The target is the bacterial ferrous iron transport protein A: MVLQEKILLKDTVDDLKVKLVKVDAGQMLKARLAAMGLLPGVEFRVINNNHPGPLVIDLKGARIALGRGMAGKIFVKTSDHLKI

The starting binder is a nanobody, numbered sequentially along its chain: EVQLQASGGGLVQAGGSLRLSCAASGRTSGLLAMAWFRQAPGKEREFVTAIFWGSGDSSYTDSVKGRFTISRDNAKNTVYLEMNSLKPEDTAVYYCATGPNVSSETIGNRGAYDYWGQGTQVTVSS

Folding the sequences together gives this model.
């Protein structure tokens, strides 16, 4: 049985494909993320999260740098990791 | 396949310290967290601590909080467990575990982890 997984964006690793589940933040931050296309249901790939500094994602070909505080307020699901 | 090598166990007197290491090798891409579990004779494996590879955020079971510290070195695919103020009840085989499907809600659940090391014995004498 595979458990459904919701993880903070800050906890993800490089090359992981994810779908945005929710943003747990105030209206101003939600609006800023929405303006960049980061809305519930959107899919994107984590480019770089293994080093100090901002988390970088690939959203529909655009590279977006997110601060780690911001990444700690974004919940995602990982893409299918098929298990036996 | 992922292989995990745990090391650093040994015999120590109560109040003493040990540092465990767990190195991951093989297909390590996509692993989200590394955890330490322990198993005393006659008991089930129990969660001790874990760390997320990405954020470095960590979680601890209550009985080790303030005494144990987990850390990671992403470049070496290795986590460390610094164990201080050891007590006889800390005696166990310590297992490291990792996987691609661990979340903050499942980080303490043994079933969330796909790959396991062979363990290292920690014995704390009174």
């Amino acid at each position: 049985m595979v458990l459904q997984e919701k993880i903070l964006l800050k906890d993800t690793v490089d090359d992981l494909k994810v779908k945005l589940v929710k943003v747990d933040a105030g209206q101003m931050l939600k609006a800023r993320l929405a303006a960049m296309g980061l809305l519930p249901g959107v899919e994107f790939r984590v480019i770089n999260n293994n080093h100090p500094g901002p988390l970088v994602i690939d959203l529909k070909g655009a590279r977006i740098a997110l601060g780690r505080g911001m990444a700690g307020k974004i919940f995602v699901k990982t893409s299918d990791h098929l298990k036996i | 396949e992922v292989q995990l090598q745990a090391s650093g166990g040994g015999l120590v007197q109560a109040g003493g310290s040990l540092r465990l290491s767990c190195a991951a090798s093989g297909r390590t891409s996509g692993l989200l967290a590394m955890a330490w579990f322990r198993q005393a004779p006659g008991k089930e494996r129990e969660f001790v601590t874990a760390i997320f590879w990405g954020s470095g955020d960590s979680s601890y079971t209550d009985s080790v909080k303030g005494r144990f510290t987990i850390s990671r070195d992403n470049a070496k695919n290795t986590v460390y467990l610094e164990m201080n103020s050891l007590k006889p009840e800390d005696t166990a085989v310590y297992y490291c575990a990792t996987g691609p499907n661990v979340s903050s809600e499942t980080i303490g659940n043994r079933g969330a982890y796909d790959y396991w090391g062979q363990g290292t014995q920690v014995t704390v004498s009174s």

All structures and binding effects here are computed predictions rather than measurements.

Problem: V102 sits in the binder's CDR3, and its contacts are unknown because the starting design has no reliable pose. Does V102->I do anything to predicted binding?

Solution: Yes, it strengthens it, and this variant becomes the current lead. I102 only grazes target I7, so a little extra hydrophobic surface is at best a tentative explanation.

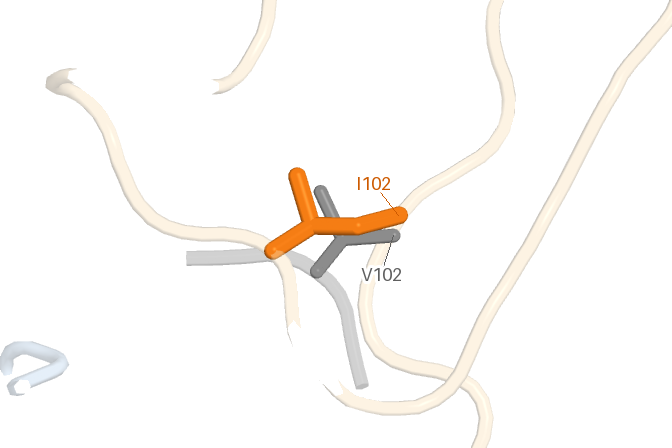
V102->I, with no target residue near enough to draw; close-ups show old side chains in gray, new ones in orange and target residues in blue. Throughout, dashed lines are the polar contacts of just the one model drawn; only those that persist from model to model count as bonds in the text.

Problem: P100, also in CDR3, has no consistent target contact. Does the P100->T variant retain, exceed or fall short of the current lead's predicted binding?

Solution: It exceeds it, and T100 stays. The threonine just brushes target T78, but binder S103 now packs against and hydrogen-bonds to target E5. Removing proline's backbone constraint may let the loop settle there.

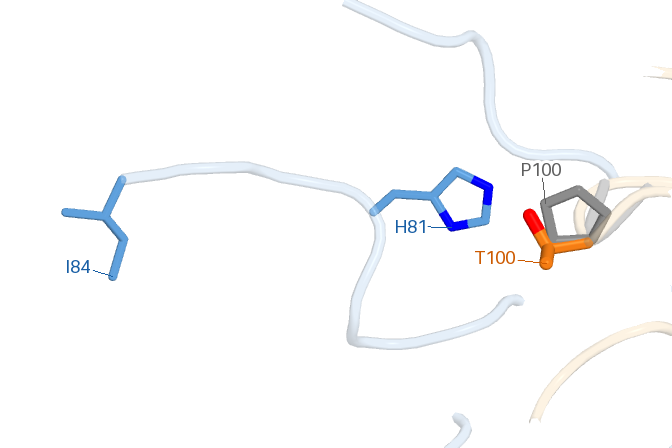
P100->T, with target H81 and I84.

Problem: L31 in CDR1 lightly touches target V13. What is the predicted binding consequence of L31->F?

Solution: Decline. F31 makes the same faint contact, which leaves the loss unexplained. L31 stays.

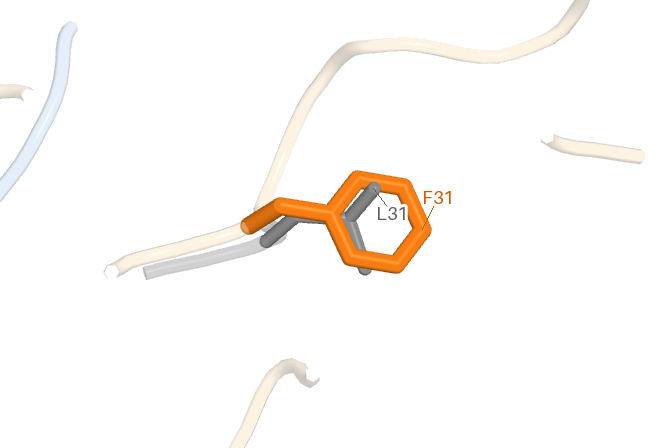
L31->F, with no target residue close enough to show.

Problem: G54 in CDR2 skims target K10, D11, T12, V13, N49 and R68. Is the G54->A variant predicted to be the better binder?

Solution: No, it is predicted to be far worse, with no reliable pose. This crowded spot probably lacks room for even a methyl group, or needs a backbone shape that favors glycine.

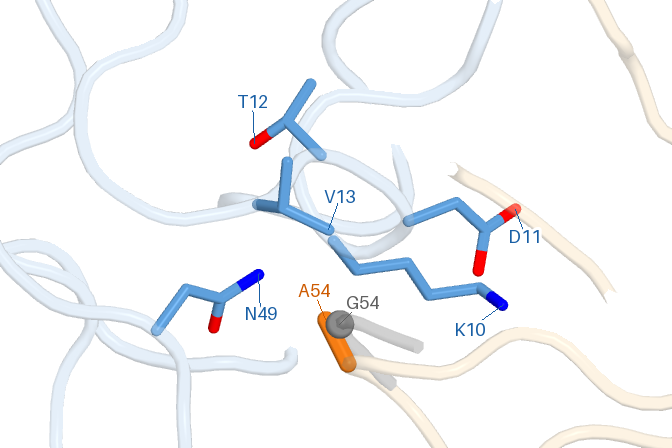
G54->A, with target K10, D11, T12, V13 and N49.

Problem: L32 in CDR1 rests against target I7 and V13. With L32->S, would the modelled complex be more or less stable?

Solution: Much less stable, and the pose becomes uncertain. Small, polar serine is probably a poor substitute for a leucine fitted against two hydrophobic side chains.

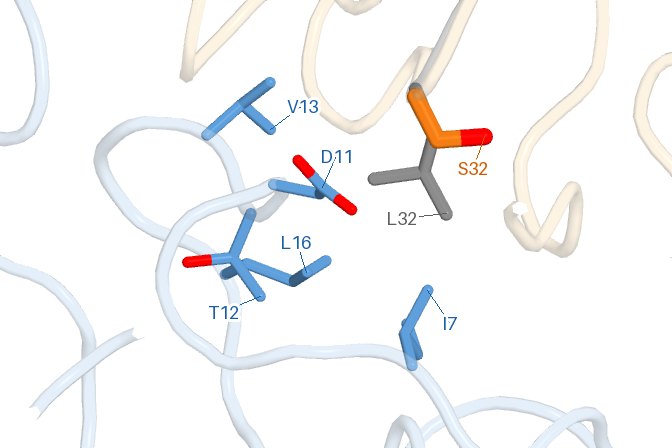
L32->S, overlaid on the current lead's pose, with target I7, D11, T12, V13 and L16.

Problem: S55 in CDR2 nestles against target K10 and D11, hydrogen-bonding to D11 and, backbone to backbone, to K10. Is S55->V expected to increase affinity?

Solution: No, a large decrease is expected, and no convincing pose emerges. Valine has no hydroxyl to offer D11, and its branching may disturb the backbone pairing.

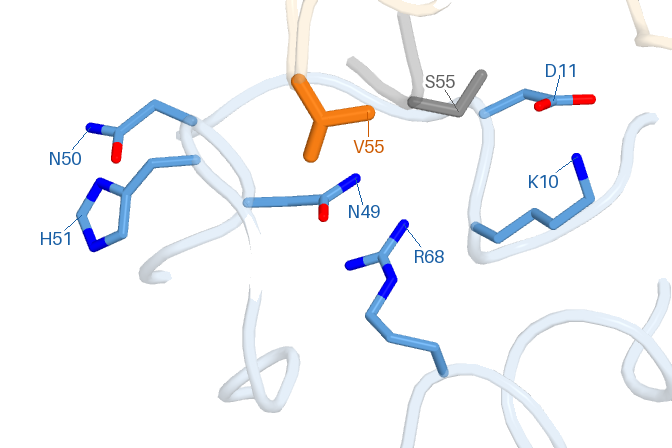
S55->V, with target K10, D11, N49, N50, H51 and R68.

Problem: Binder L31 grazes target V13, while G108 and N109 in CDR3 make no lasting contact. Do L31->M, G108->R and N109->R together do anything to predicted binding?

Solution: Yes, they strengthen it, and all three carry forward. M31 still only grazes V13 and neither arginine steadily engages the target. The contacts don't explain the gain, and no single mutation can take the credit.

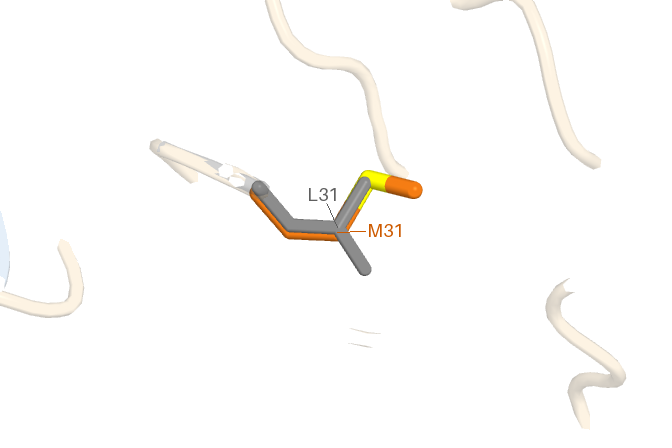
L31->M, with no target residue within drawing range.

Problem: G30 in CDR1 brushes target V13 and L16, and W53 in CDR2 brushes V13. Binder D57 forms a salt bridge with target K10 while sitting near the like-charged D11. Does a variant with G30->A, W53->R and D57->N retain, exceed or fall short of the current lead's predicted binding?

Solution: It falls far short. A30 loses contact, R53 still skims V13, and neutral N57 only grazes K10 and D11. The missing salt bridge is a plausible cause, though any of the three mutations could contribute.

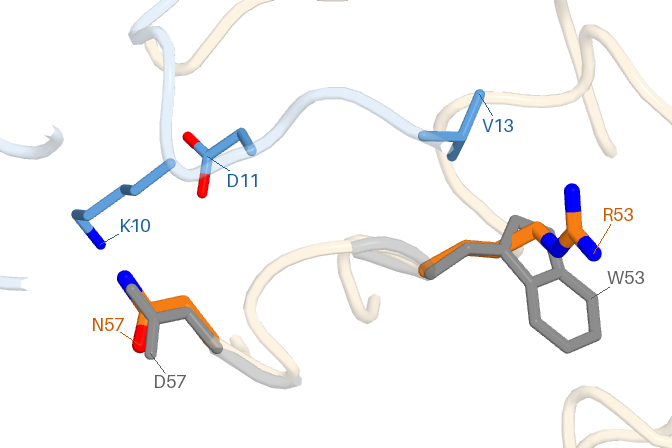
D57->N and W53->R, with target K10, D11 and V13.

Problem: In the current lead, D57 in CDR2 pairs with target K10. What is the predicted consequence of D57->Y alone?

Solution: Decline, and a steep one. Y57 hardly reaches K10. Binder S55 gains a backbone hydrogen bond to target H51, but that apparently cannot make up for the lost charge pair.

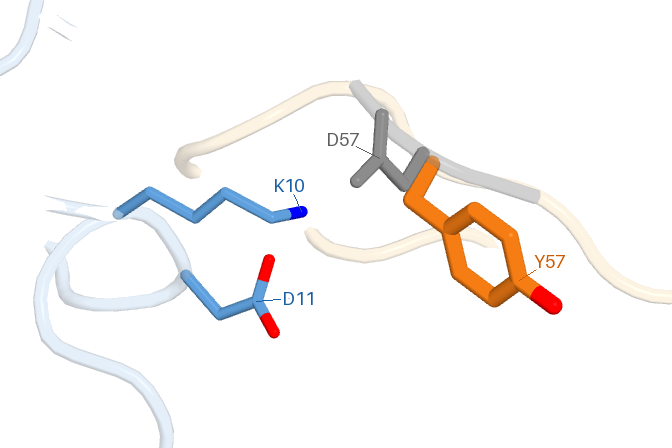
D57->Y, with target K10 and D11.

Problem: D57->G removes the side chain that lies near target K10 and D11 altogether. Is this variant predicted to be the better binder?

Solution: No, it is predicted to be far worse. G57 holds no steady contact. Since large and small uncharged replacements both lose, attraction to K10 probably outweighs any repulsion from D11.

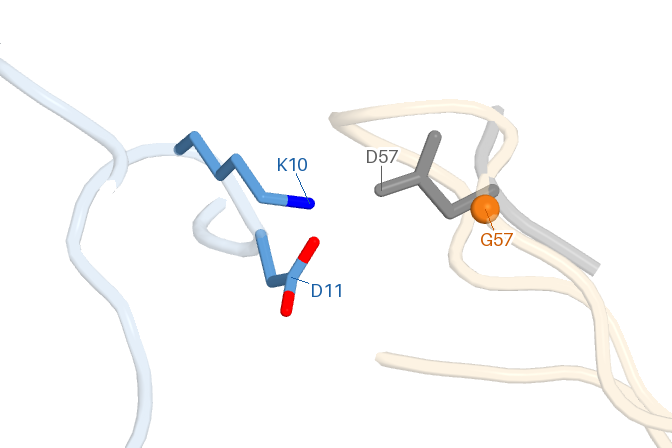
D57->G, with target K10 and D11.

Problem: F52 in CDR2 lies against target D11. Would F52->Y make the modelled complex more or less stable?

Solution: Much less stable, with no dependable pose. Tyrosine adds only a hydroxyl, which suggests a tight fit where an extra polar group clashes or lacks a partner.

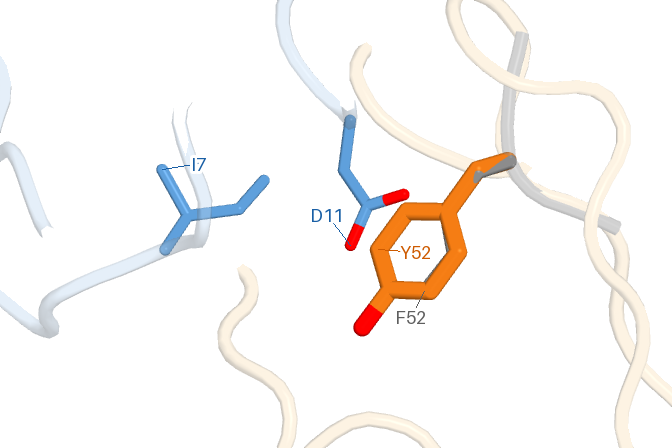
F52->Y, with target I7 and D11.

Problem: S104 in CDR3 has no regular contact with the target. Is S104->R expected to increase affinity?

Solution: Yes, an increase is expected, and R104 joins the current lead. It packs against target L8 and forms a salt bridge with D11. Arginine's long chain and charged tip seem to suit this pair well enough to offset the positive K10 nearby.

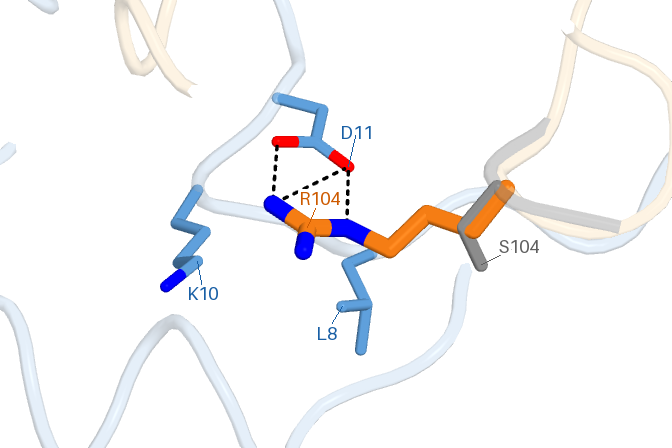
S104->R, with target L8, K10 and D11.

Problem: Binder L32 sits on target I7 and V13, F52 on D11, and R104 meets L8 and D11. Do L32->F, F52->V and R104->K together do anything to predicted binding?

Solution: Yes, they weaken it greatly, and the pose is no longer reliable. Each keeps its hydrophobic or positive character, so shape probably matters too, but the blame cannot be divided among them.

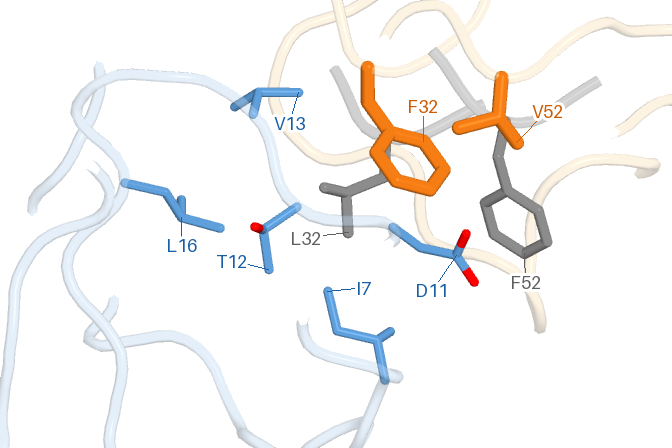
L32->F and F52->V, with target I7, D11, T12, V13 and L16.

Problem: Binder M31 grazes target V13, R104 engages L8 and D11, and R110 in CDR3 makes no steady contact. Does a variant with M31->L, R104->S and R110->E retain, exceed or fall short of the current lead's predicted binding?

Solution: It falls short. L31 keeps the light touch on V13, while S104 and E110 have no lasting contacts. Undoing the R104 salt bridge is the likeliest reason, given the earlier gain there, though the other mutations may matter.

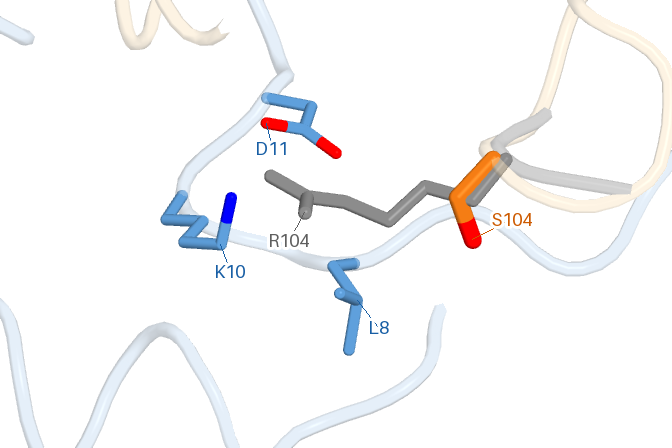
R104->S, with target L8, K10 and D11.

Problem: Binder R110 has no consistent partner on the target. What is the predicted consequence of R110->L alone?

Solution: None. L110 finds no partner either, which probably explains the tolerance. R27 in CDR1 picks up packing against target I84 without a clear benefit, and the current lead keeps R110.

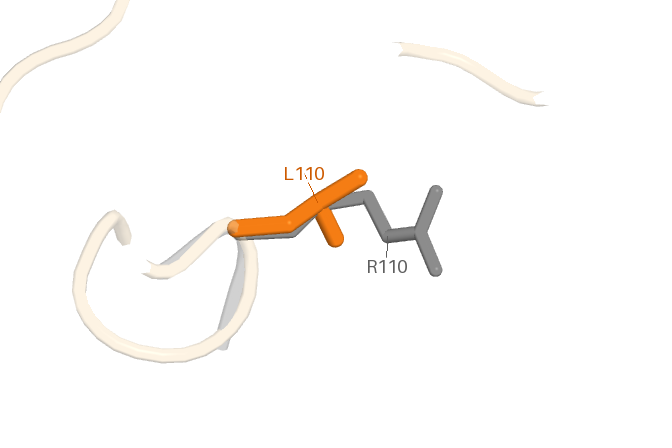
R110->L, with no target residue near enough to appear.

Problem: In CDR1, R27 is near the like-charged target K83 and G30 skims V13. In CDR3, T106 packs against target E5. Is a variant with R27->W, G30->L and T106->K predicted to be the better binder?

Solution: No, it is predicted to be far worse, despite several new contacts. W27 packs against target V13, L30 against T78 and binder S29 against L16, while K106 adds a salt bridge to E5. However, binder N101 loses its packing on target Q4 and its hydrogen bonds to the backbone of L3 and E5. The bulkier residues may together shift the loops, costing more than they add.

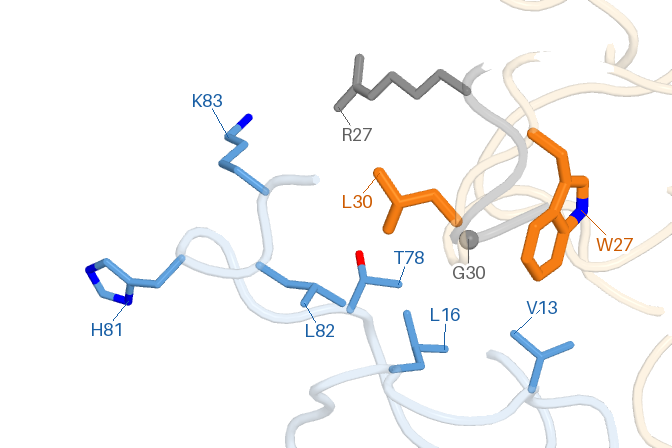
G30->L and R27->W, with target V13, L16, T78, H81, L82 and K83.

Problem: Binder G54 now makes a backbone hydrogen bond to target H51. N101 bonds to the backbone of target L3 and E5 and packs against Q4 and E5, while S103 touches and hydrogen-bonds to E5. Would G54->K, N101->T and S103->R make the modelled complex more or less stable?

Solution: Much less stable, with no trustworthy pose. Since even alanine is poorly tolerated at 54, lysine there could be enough, though the CDR3 mutations may also break hydrogen bonds.

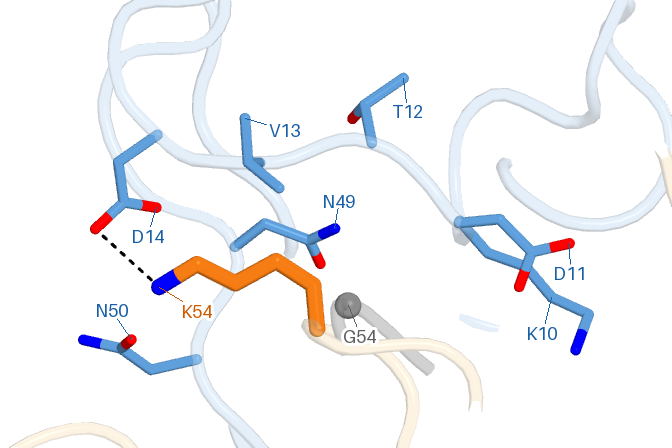
G54->K, with target K10, D11, T12, V13, D14, N49 and N50.

The best design carries L31->M, P100->T, V102->I, S104->R, G108->R and N109->R. It has a confidently modelled interface and is predicted to bind far better than the start.

Its sequence is: EVQLQASGGGLVQAGGSLRLSCAASGRTSGMLAMAWFRQAPGKEREFVTAIFWGSGDSSYTDSVKGRFTISRDNAKNTVYLEMNSLKPEDTAVYYCATGTNISRETIRRRGAYDYWGQGTQVTVSS

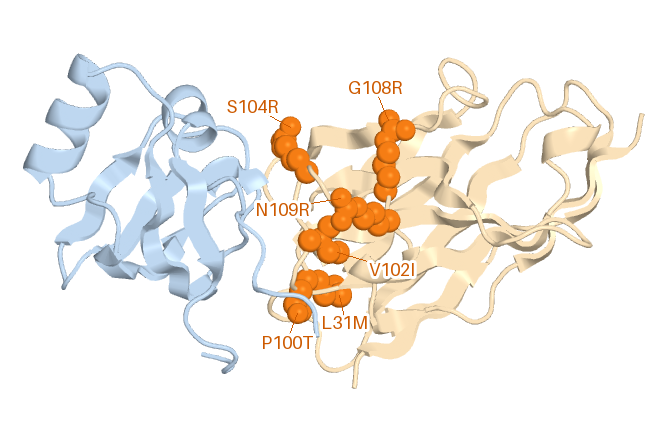
The final complex, with the target in pale blue, the binder in pale orange and the mutated side chains as orange spheres.

The predictions favor a binder that complements target K10 and D11 closely. That means an acidic D57 for K10, an arginine at 104 for D11 and L8, a small hydrogen-bonding S55, and a phenylalanine at 52 resting on D11. They also favor glycine at 54 and leucine at 32, against the target's hydrophobic I7 and V13.

In CDR3, polar N101 and S103, along with T106, hold the target's L3 to E5 stretch, though none is tested alone. Threonine is preferred to proline at 100, and isoleucine to valine at 102.

The modelled results argue against adding a side chain at 54, removing the charge at 57, or placing tyrosine at 52, valine at 55, serine at 32 or phenylalanine at 31. They also caution against bulky additions that gain contacts at the expense of N101's hydrogen bonds.